User: My target is a DNA topology modulation protein from Paenibacillaceae, possibly just one domain of it: MKRVILVGCPGSGKSTLAKRLGEMTGLPVIHLDSLYWKPGWVASEPAEWRGTLAQLLERDEWLLDGNYTSTFEQRLKRADTVIMFDFPRWLCLYRVLKRVYLYRKQVRSDMAQGCPERLDWAFLKWVWSFRKRSRPLLLDKLENARSTHRVILFRKPQEVEAFLRDIES

The starting design is a 66-residue minibinder: QTLEEYMEAFFKAMEEAEKNDEYYGDDDDDEFEVTYSDGDNTYVFFLSDKGNVLTLIAAFLELYNQ

How does it sit on the target?

Advisor: All structures and outcomes here come from computation, not experiment. The binder lays helices 1 and 3 against a largely helical, hydrophobic surface. From helix 1, F10, F11 and M14 meet target Y94, with M14 also reaching W90. From helix 3, F60 and Y64 cover target V100 and L119, while L54, I57, A58 and L61 gather around W121. The binder's strands touch target W90, and its acidic helix 2 pairs with target R131. This design is the first running best.

User: Is binding to the target preserved in the E15R+V53T+Y64S variant?

Advisor: No, predicted binding is sharply reduced, and no reliable pose emerges. Binder Y64 lies against target V100, R104 and L119, which a small serine could hardly cover. V53T puts a hydroxyl beside target W128, and E15R reverses a charge near Y94. Any of them could be responsible.

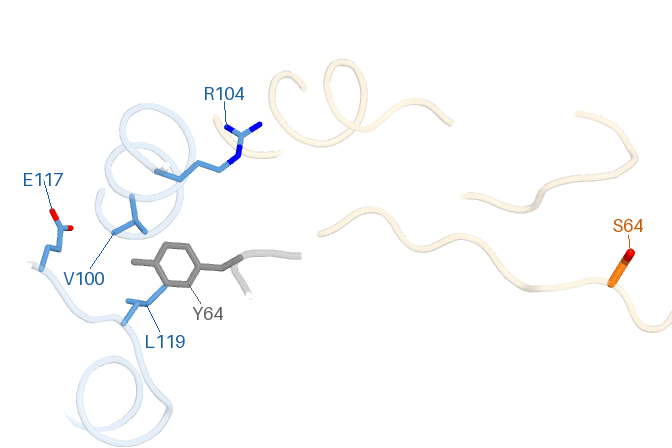
Y64S, laid onto the earlier design's pose, with target V100, R104, E117 and L119; close-ups show the old side chain gray, the new orange and target residues blue. Only one of the repeated predictions is pictured each time, with dashes for its possible hydrogen bonds; the description keeps to bonds found in a majority of the models.

User: Would V53F+A58T+L63K leave the binder binding any differently from the running best?

Advisor: Yes, far more weakly in the prediction, with the placement now uncertain. Binder V53 and A58 rest on target W128 and W121, where larger side chains may not fit. L63K also brings a charge to a nonpolar contact with target Y101. These effects can't be separated.

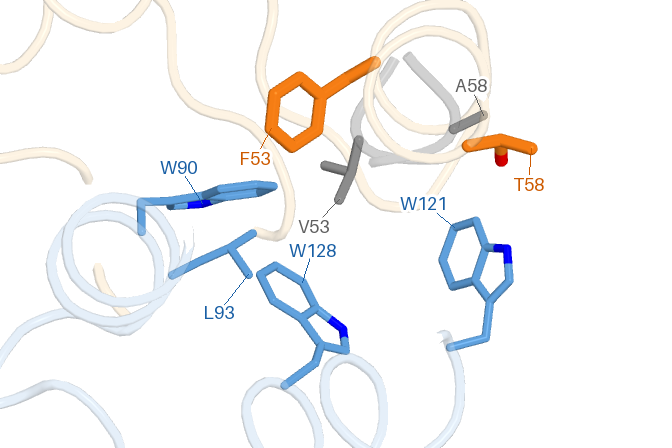
V53F and A58T, with target W90, L93, W121 and W128.

User: Does M14F+I57M weaken or strengthen the association with the target?

Advisor: It is predicted to strengthen it. In helix 1, F14 keeps methionine's contacts with target W90 and Y94 and adds L91. In helix 3, I57 touches only target W121, whereas the longer, flexible M57 also reaches L93, L124 and W128. Binder D26 also settles against target P88. Fuller hydrophobic packing is a likely reason, though neither mutation can take sole credit. Both enter the running best.

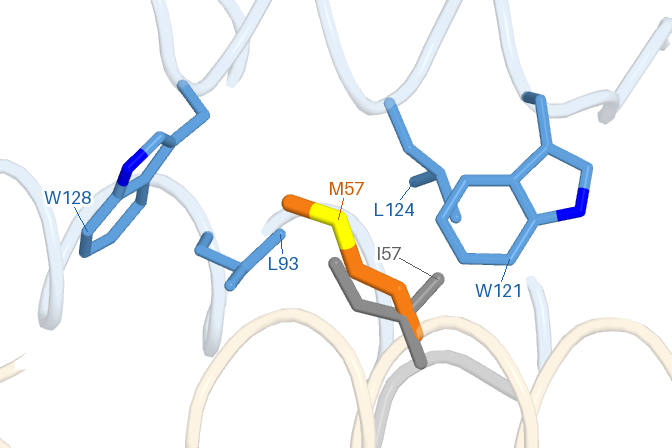
I57M, with target L93, W121, L124 and W128.

User: Is binding preserved with F10L+L63A?

Advisor: No, modelled binding drops steeply, leaving no dependable pose. Binder F10 presses on target Y94, and L63 on target Y101. Both replacements are smaller, so they may leave these tyrosines poorly covered.

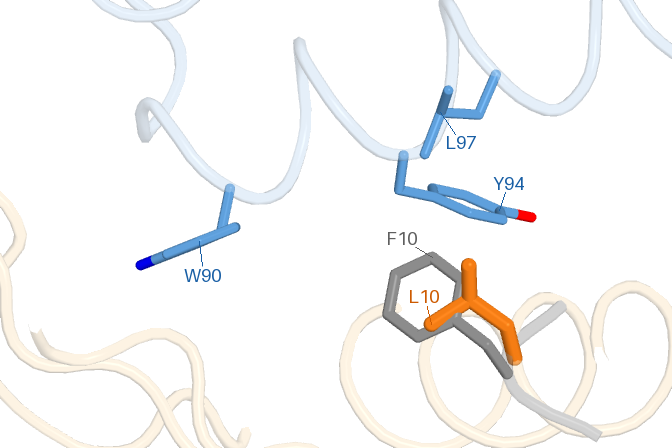
F10L, with target W90, Y94 and L97.

User: Would E8L make the binder hold on any differently?

Advisor: No, essentially no differently, as computed. Binder E8 hydrogen-bonds to target Y101, and leucine lies against that residue instead. Tyrosine offers both a hydroxyl and a ring, which may be why either partner serves. The running best keeps E8.

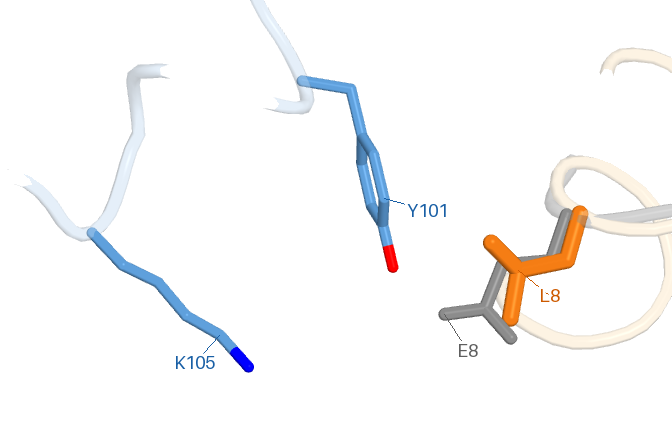
E8L, with target Y101 and K105.

User: Does M7R+S48V weaken or strengthen the association?

Advisor: It weakens the predicted association greatly, and the binder finds no clear position. Binder M7 only grazes target L97, as loop residue S48 does target W90, so these contacts explain little. A charge near a hydrophobic patch or a strained loop might be the cause.

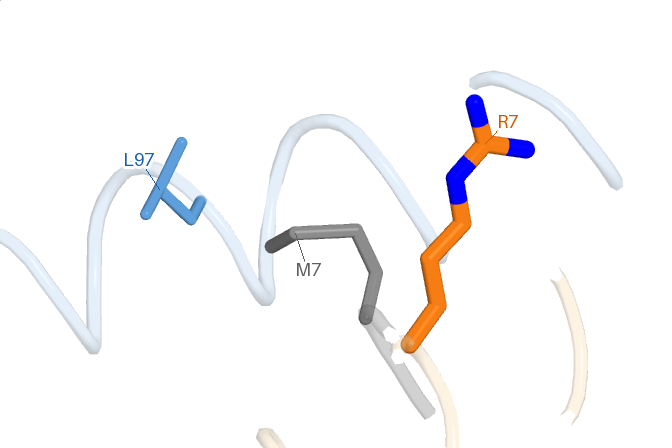
M7R, with target L97.

User: Does binding hold up in the F32L variant?

Advisor: No, it's predicted to be reduced. Leucine at this strand 1 position still touches target W90, but the acidic stretch nearby shifts. Binder D26 loses target P88 and R131, and D28 loses a salt bridge to target R89. New contacts from binder Y24 and D28 apparently don't compensate. The larger ring may help hold this region in place.

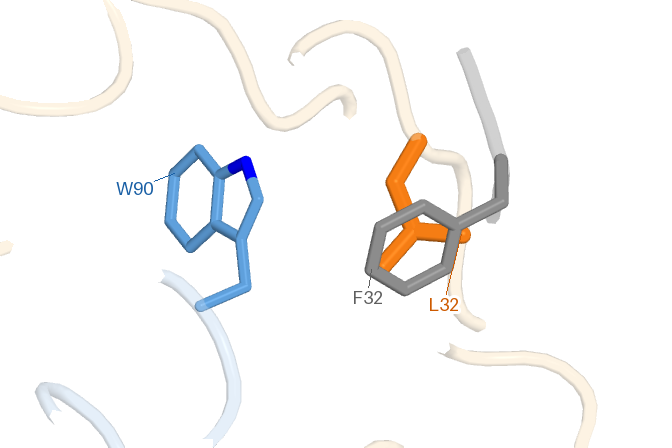
F32L, with target W90.

User: Would F14L change how the binder holds the target?

Advisor: Yes, it is expected to bind far more weakly, with no trustworthy pose. Binder F14 spans target W90, L91 and Y94. Leucine is hydrophobic too, but the original methionine did support a pose, so reach and shape probably matter here.

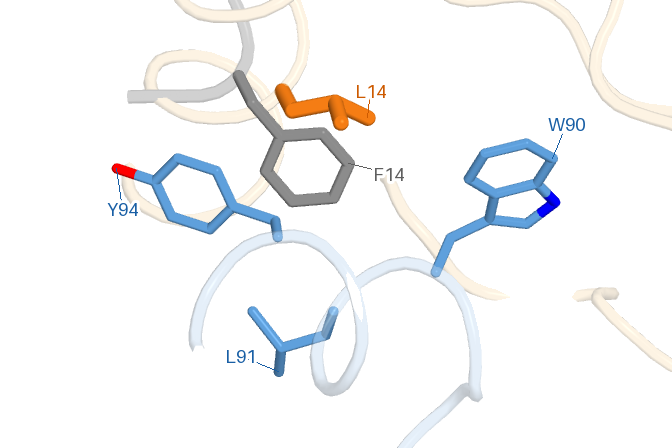
F14L, with target W90, L91 and Y94.

User: Is the association weaker or stronger with F11Y?

Advisor: Weaker, in the model. Binder F11 nestles among target Y94, L97, K98 and Y101. Tyrosine gains a hydrogen bond to the L97 backbone but gives up Y94. Binder E4, F14 and D26 also lose contacts, despite gains at Y24 and D30. Accommodating the hydroxyl seems to cost more than its bond returns.

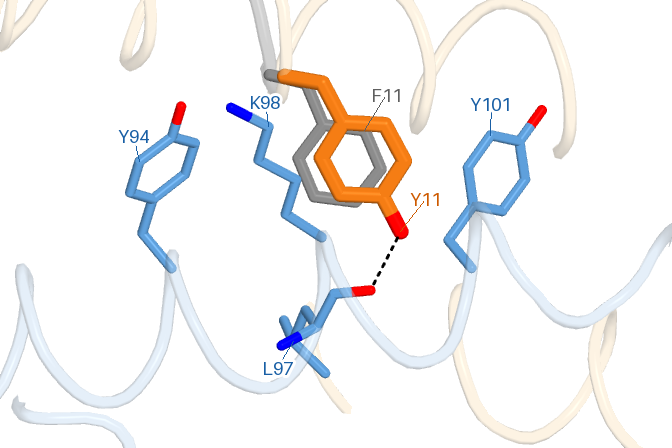
F11Y, with target Y94, L97, K98 and Y101.

User: Is binding preserved in F14E+M57V+Y64R?

Advisor: No, predicted binding falls a long way, and the pose is unresolved. F14E puts a charge against target W90 and Y94. M57V shortens the side chain reaching among target L93, W121, L124 and W128. Y64R brings a positive charge near target R104, replacing a tyrosine that here also hydrogen-bonds to the target E117 backbone. Each is a plausible liability.

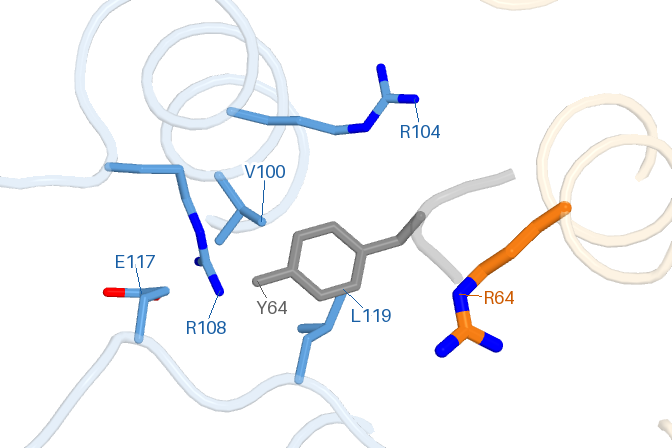
Y64R, laid onto the earlier design's pose, with target V100, R104, R108, E117 and L119.

User: Would E4L+F11L+E15I bind any differently from the running best?

Advisor: Yes, much more weakly by prediction, without a credible pose. E4L removes a hydrogen bond to target Y101, F11L removes the ring between target Y94 and Y101, and E15I alters a glancing contact with target Y94 and K98. The culprit is unclear, but a greasier helix 1 is evidently not enough.

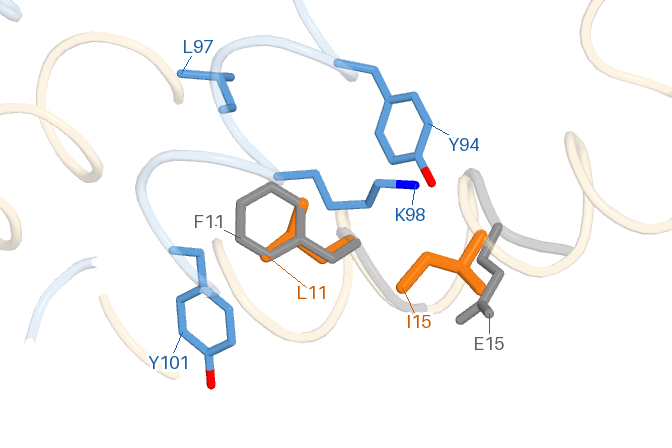
F11L and E15I, with target Y94, L97, K98 and Y101.

User: Does F10L+D26N+L47E weaken or strengthen the association?

Advisor: It weakens it severely in the model, which cannot place the binder reliably. F10L again takes a ring away from target Y94, and L47E sets a charge beside target W90. Binder D26 bonds to target R131 through its backbone, which asparagine could in principle still do. F10L appears in both this and an earlier steep drop, but never alone.

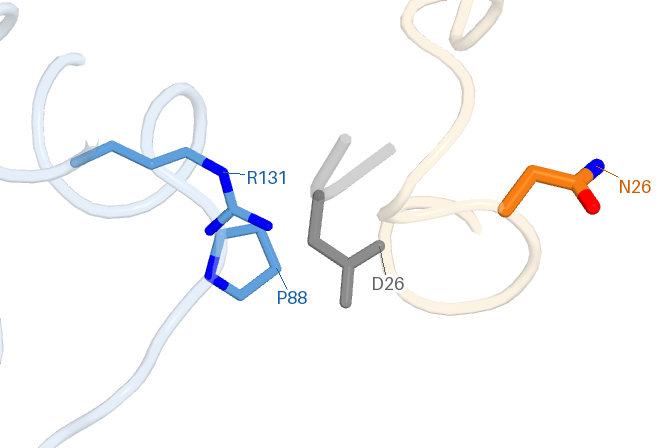
D26N, laid onto the earlier design's pose, with target P88 and R131.

User: Is binding preserved with S48T+L63I?

Advisor: No, computed binding is reduced. Binder T48 still just brushes target W90, and I63 still meets target Y101, so the contacts don't explain it. Isoleucine's branching close to the backbone may suit helix 3 less well, but that is conjecture.

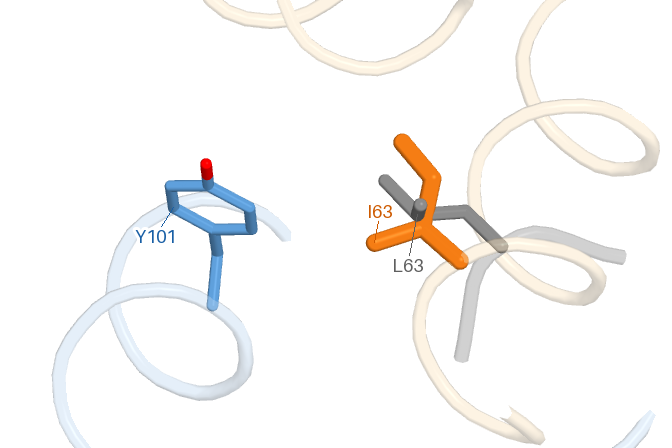
L63I, with target Y101.

User: Would D29Y leave the binder binding any differently?

Advisor: Yes, more strongly, the prediction says. Binder D29 in helix 2 has no lasting target contact, while tyrosine lies against target P88, and aromatic rings pair well with proline. Binder D30 gains a salt bridge to target R131, F10 reaches target L97, and D21 trades target K156 for Q158. Binder E4 lets go of target Y101, and F14 of L91. The gain probably comes from anchoring this edge of the interface. Y29 joins the running best.

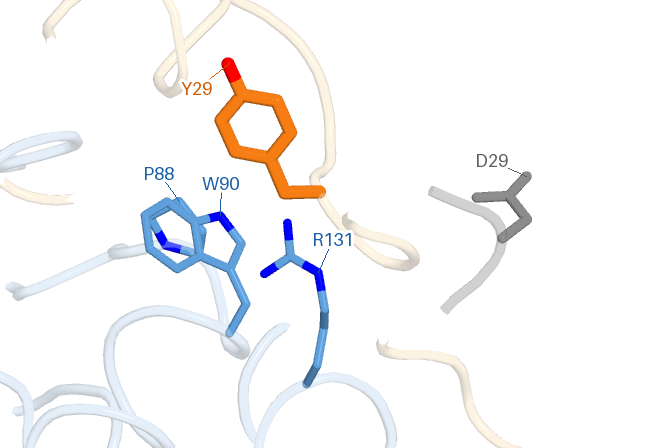
D29Y, with the old binder laid onto the new pose, and target P88, W90 and R131.

User: Does F11Y+Y64M weaken or strengthen the association?

Advisor: It weakens the modelled association drastically, and no firm pose remains. F11Y adds a hydroxyl among target Y94, L97, K98 and Y101, already unfavorable alone. Y64M removes the ring lying on target V100, R104 and L119. This variant can't show methionine's share.

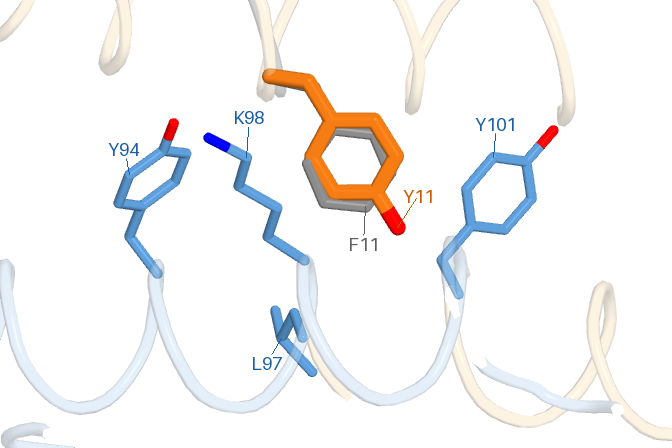
F11Y, with target Y94, L97, K98 and Y101.

User: Is binding preserved in D21I+Y64M+N65A?

Advisor: Preserved and greatly improved, as predicted. At the end of helix 1, D21 hydrogen-bonds to target Q158, whereas I21 tucks against target P88, W90 and P157. Binder M64 keeps target R104 and L119 but loses V100, and position 65 makes no consistent contact before or after. Binder E8 gains a hydrogen bond to target Y101. The nonpolar packing of I21 is an appealing explanation, but no variant isolates it. Y64M is at least tolerable in this company, and all three mutations are carried forward.

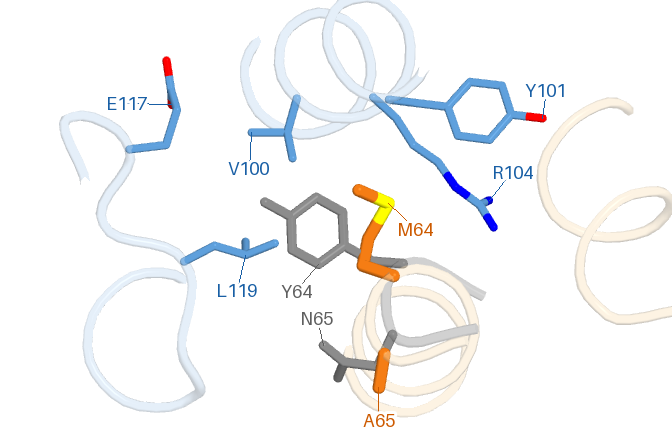
Y64M and N65A, with target V100, Y101, R104, E117 and L119.

User: Which design is best overall?

Advisor: That one, which carries M14F+D21I+D29Y+I57M+Y64M+N65A. It has a confidently modelled interface and is predicted to bind far better than the start.

Its sequence is: QTLEEYMEAFFKAFEEAEKNIEYYGDDDYDEFEVTYSDGDNTYVFFLSDKGNVLTLMAAFLELMAQ

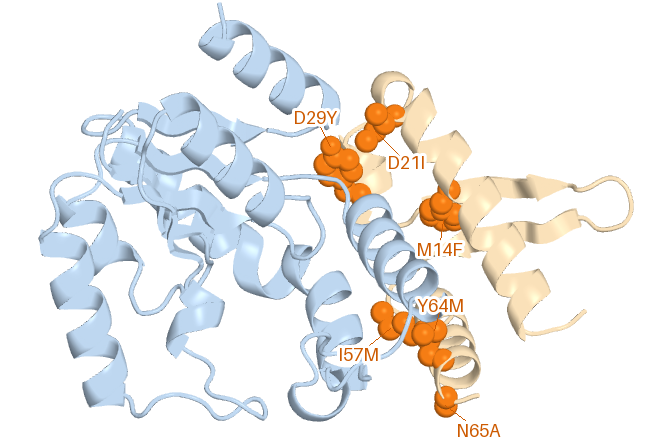
The whole final complex, with the target pale blue, the binder pale orange and side chains that differ from the start as orange spheres.

User: What does this target want from a binder?

Advisor: The predictions favor broad hydrophobic coverage with well-matched shapes. Along target W90, Y94, L97 and Y101, they favor phenylalanine at binder positions 11 and 14, and probably 10. Binder F32 and L47 complete the cover of target W90.

In helix 3, the best design reaches among target L93, W121, L124 and W128 with the long, flexible M57, flanked by the smaller V53 and A58. Binder F60, L61, L63 and M64 continue the nonpolar surface across target Y101 and L119.

Around target P88, the predictions favor a ring at binder 29 and, less certainly, a branched hydrophobe at 21. Charges sit at the rim, where binder E18, D30 and D49 pair with target R95, R131, and R89 and K132, respectively. Binder position 8 accepts glutamate or leucine.

The predictions argue against leucine at binder 14 or 32 and a hydroxyl on the ring at 11. They also suggest, though only through combined mutations, avoiding charges in the hydrophobic patches and smaller side chains at binder 10 or 63.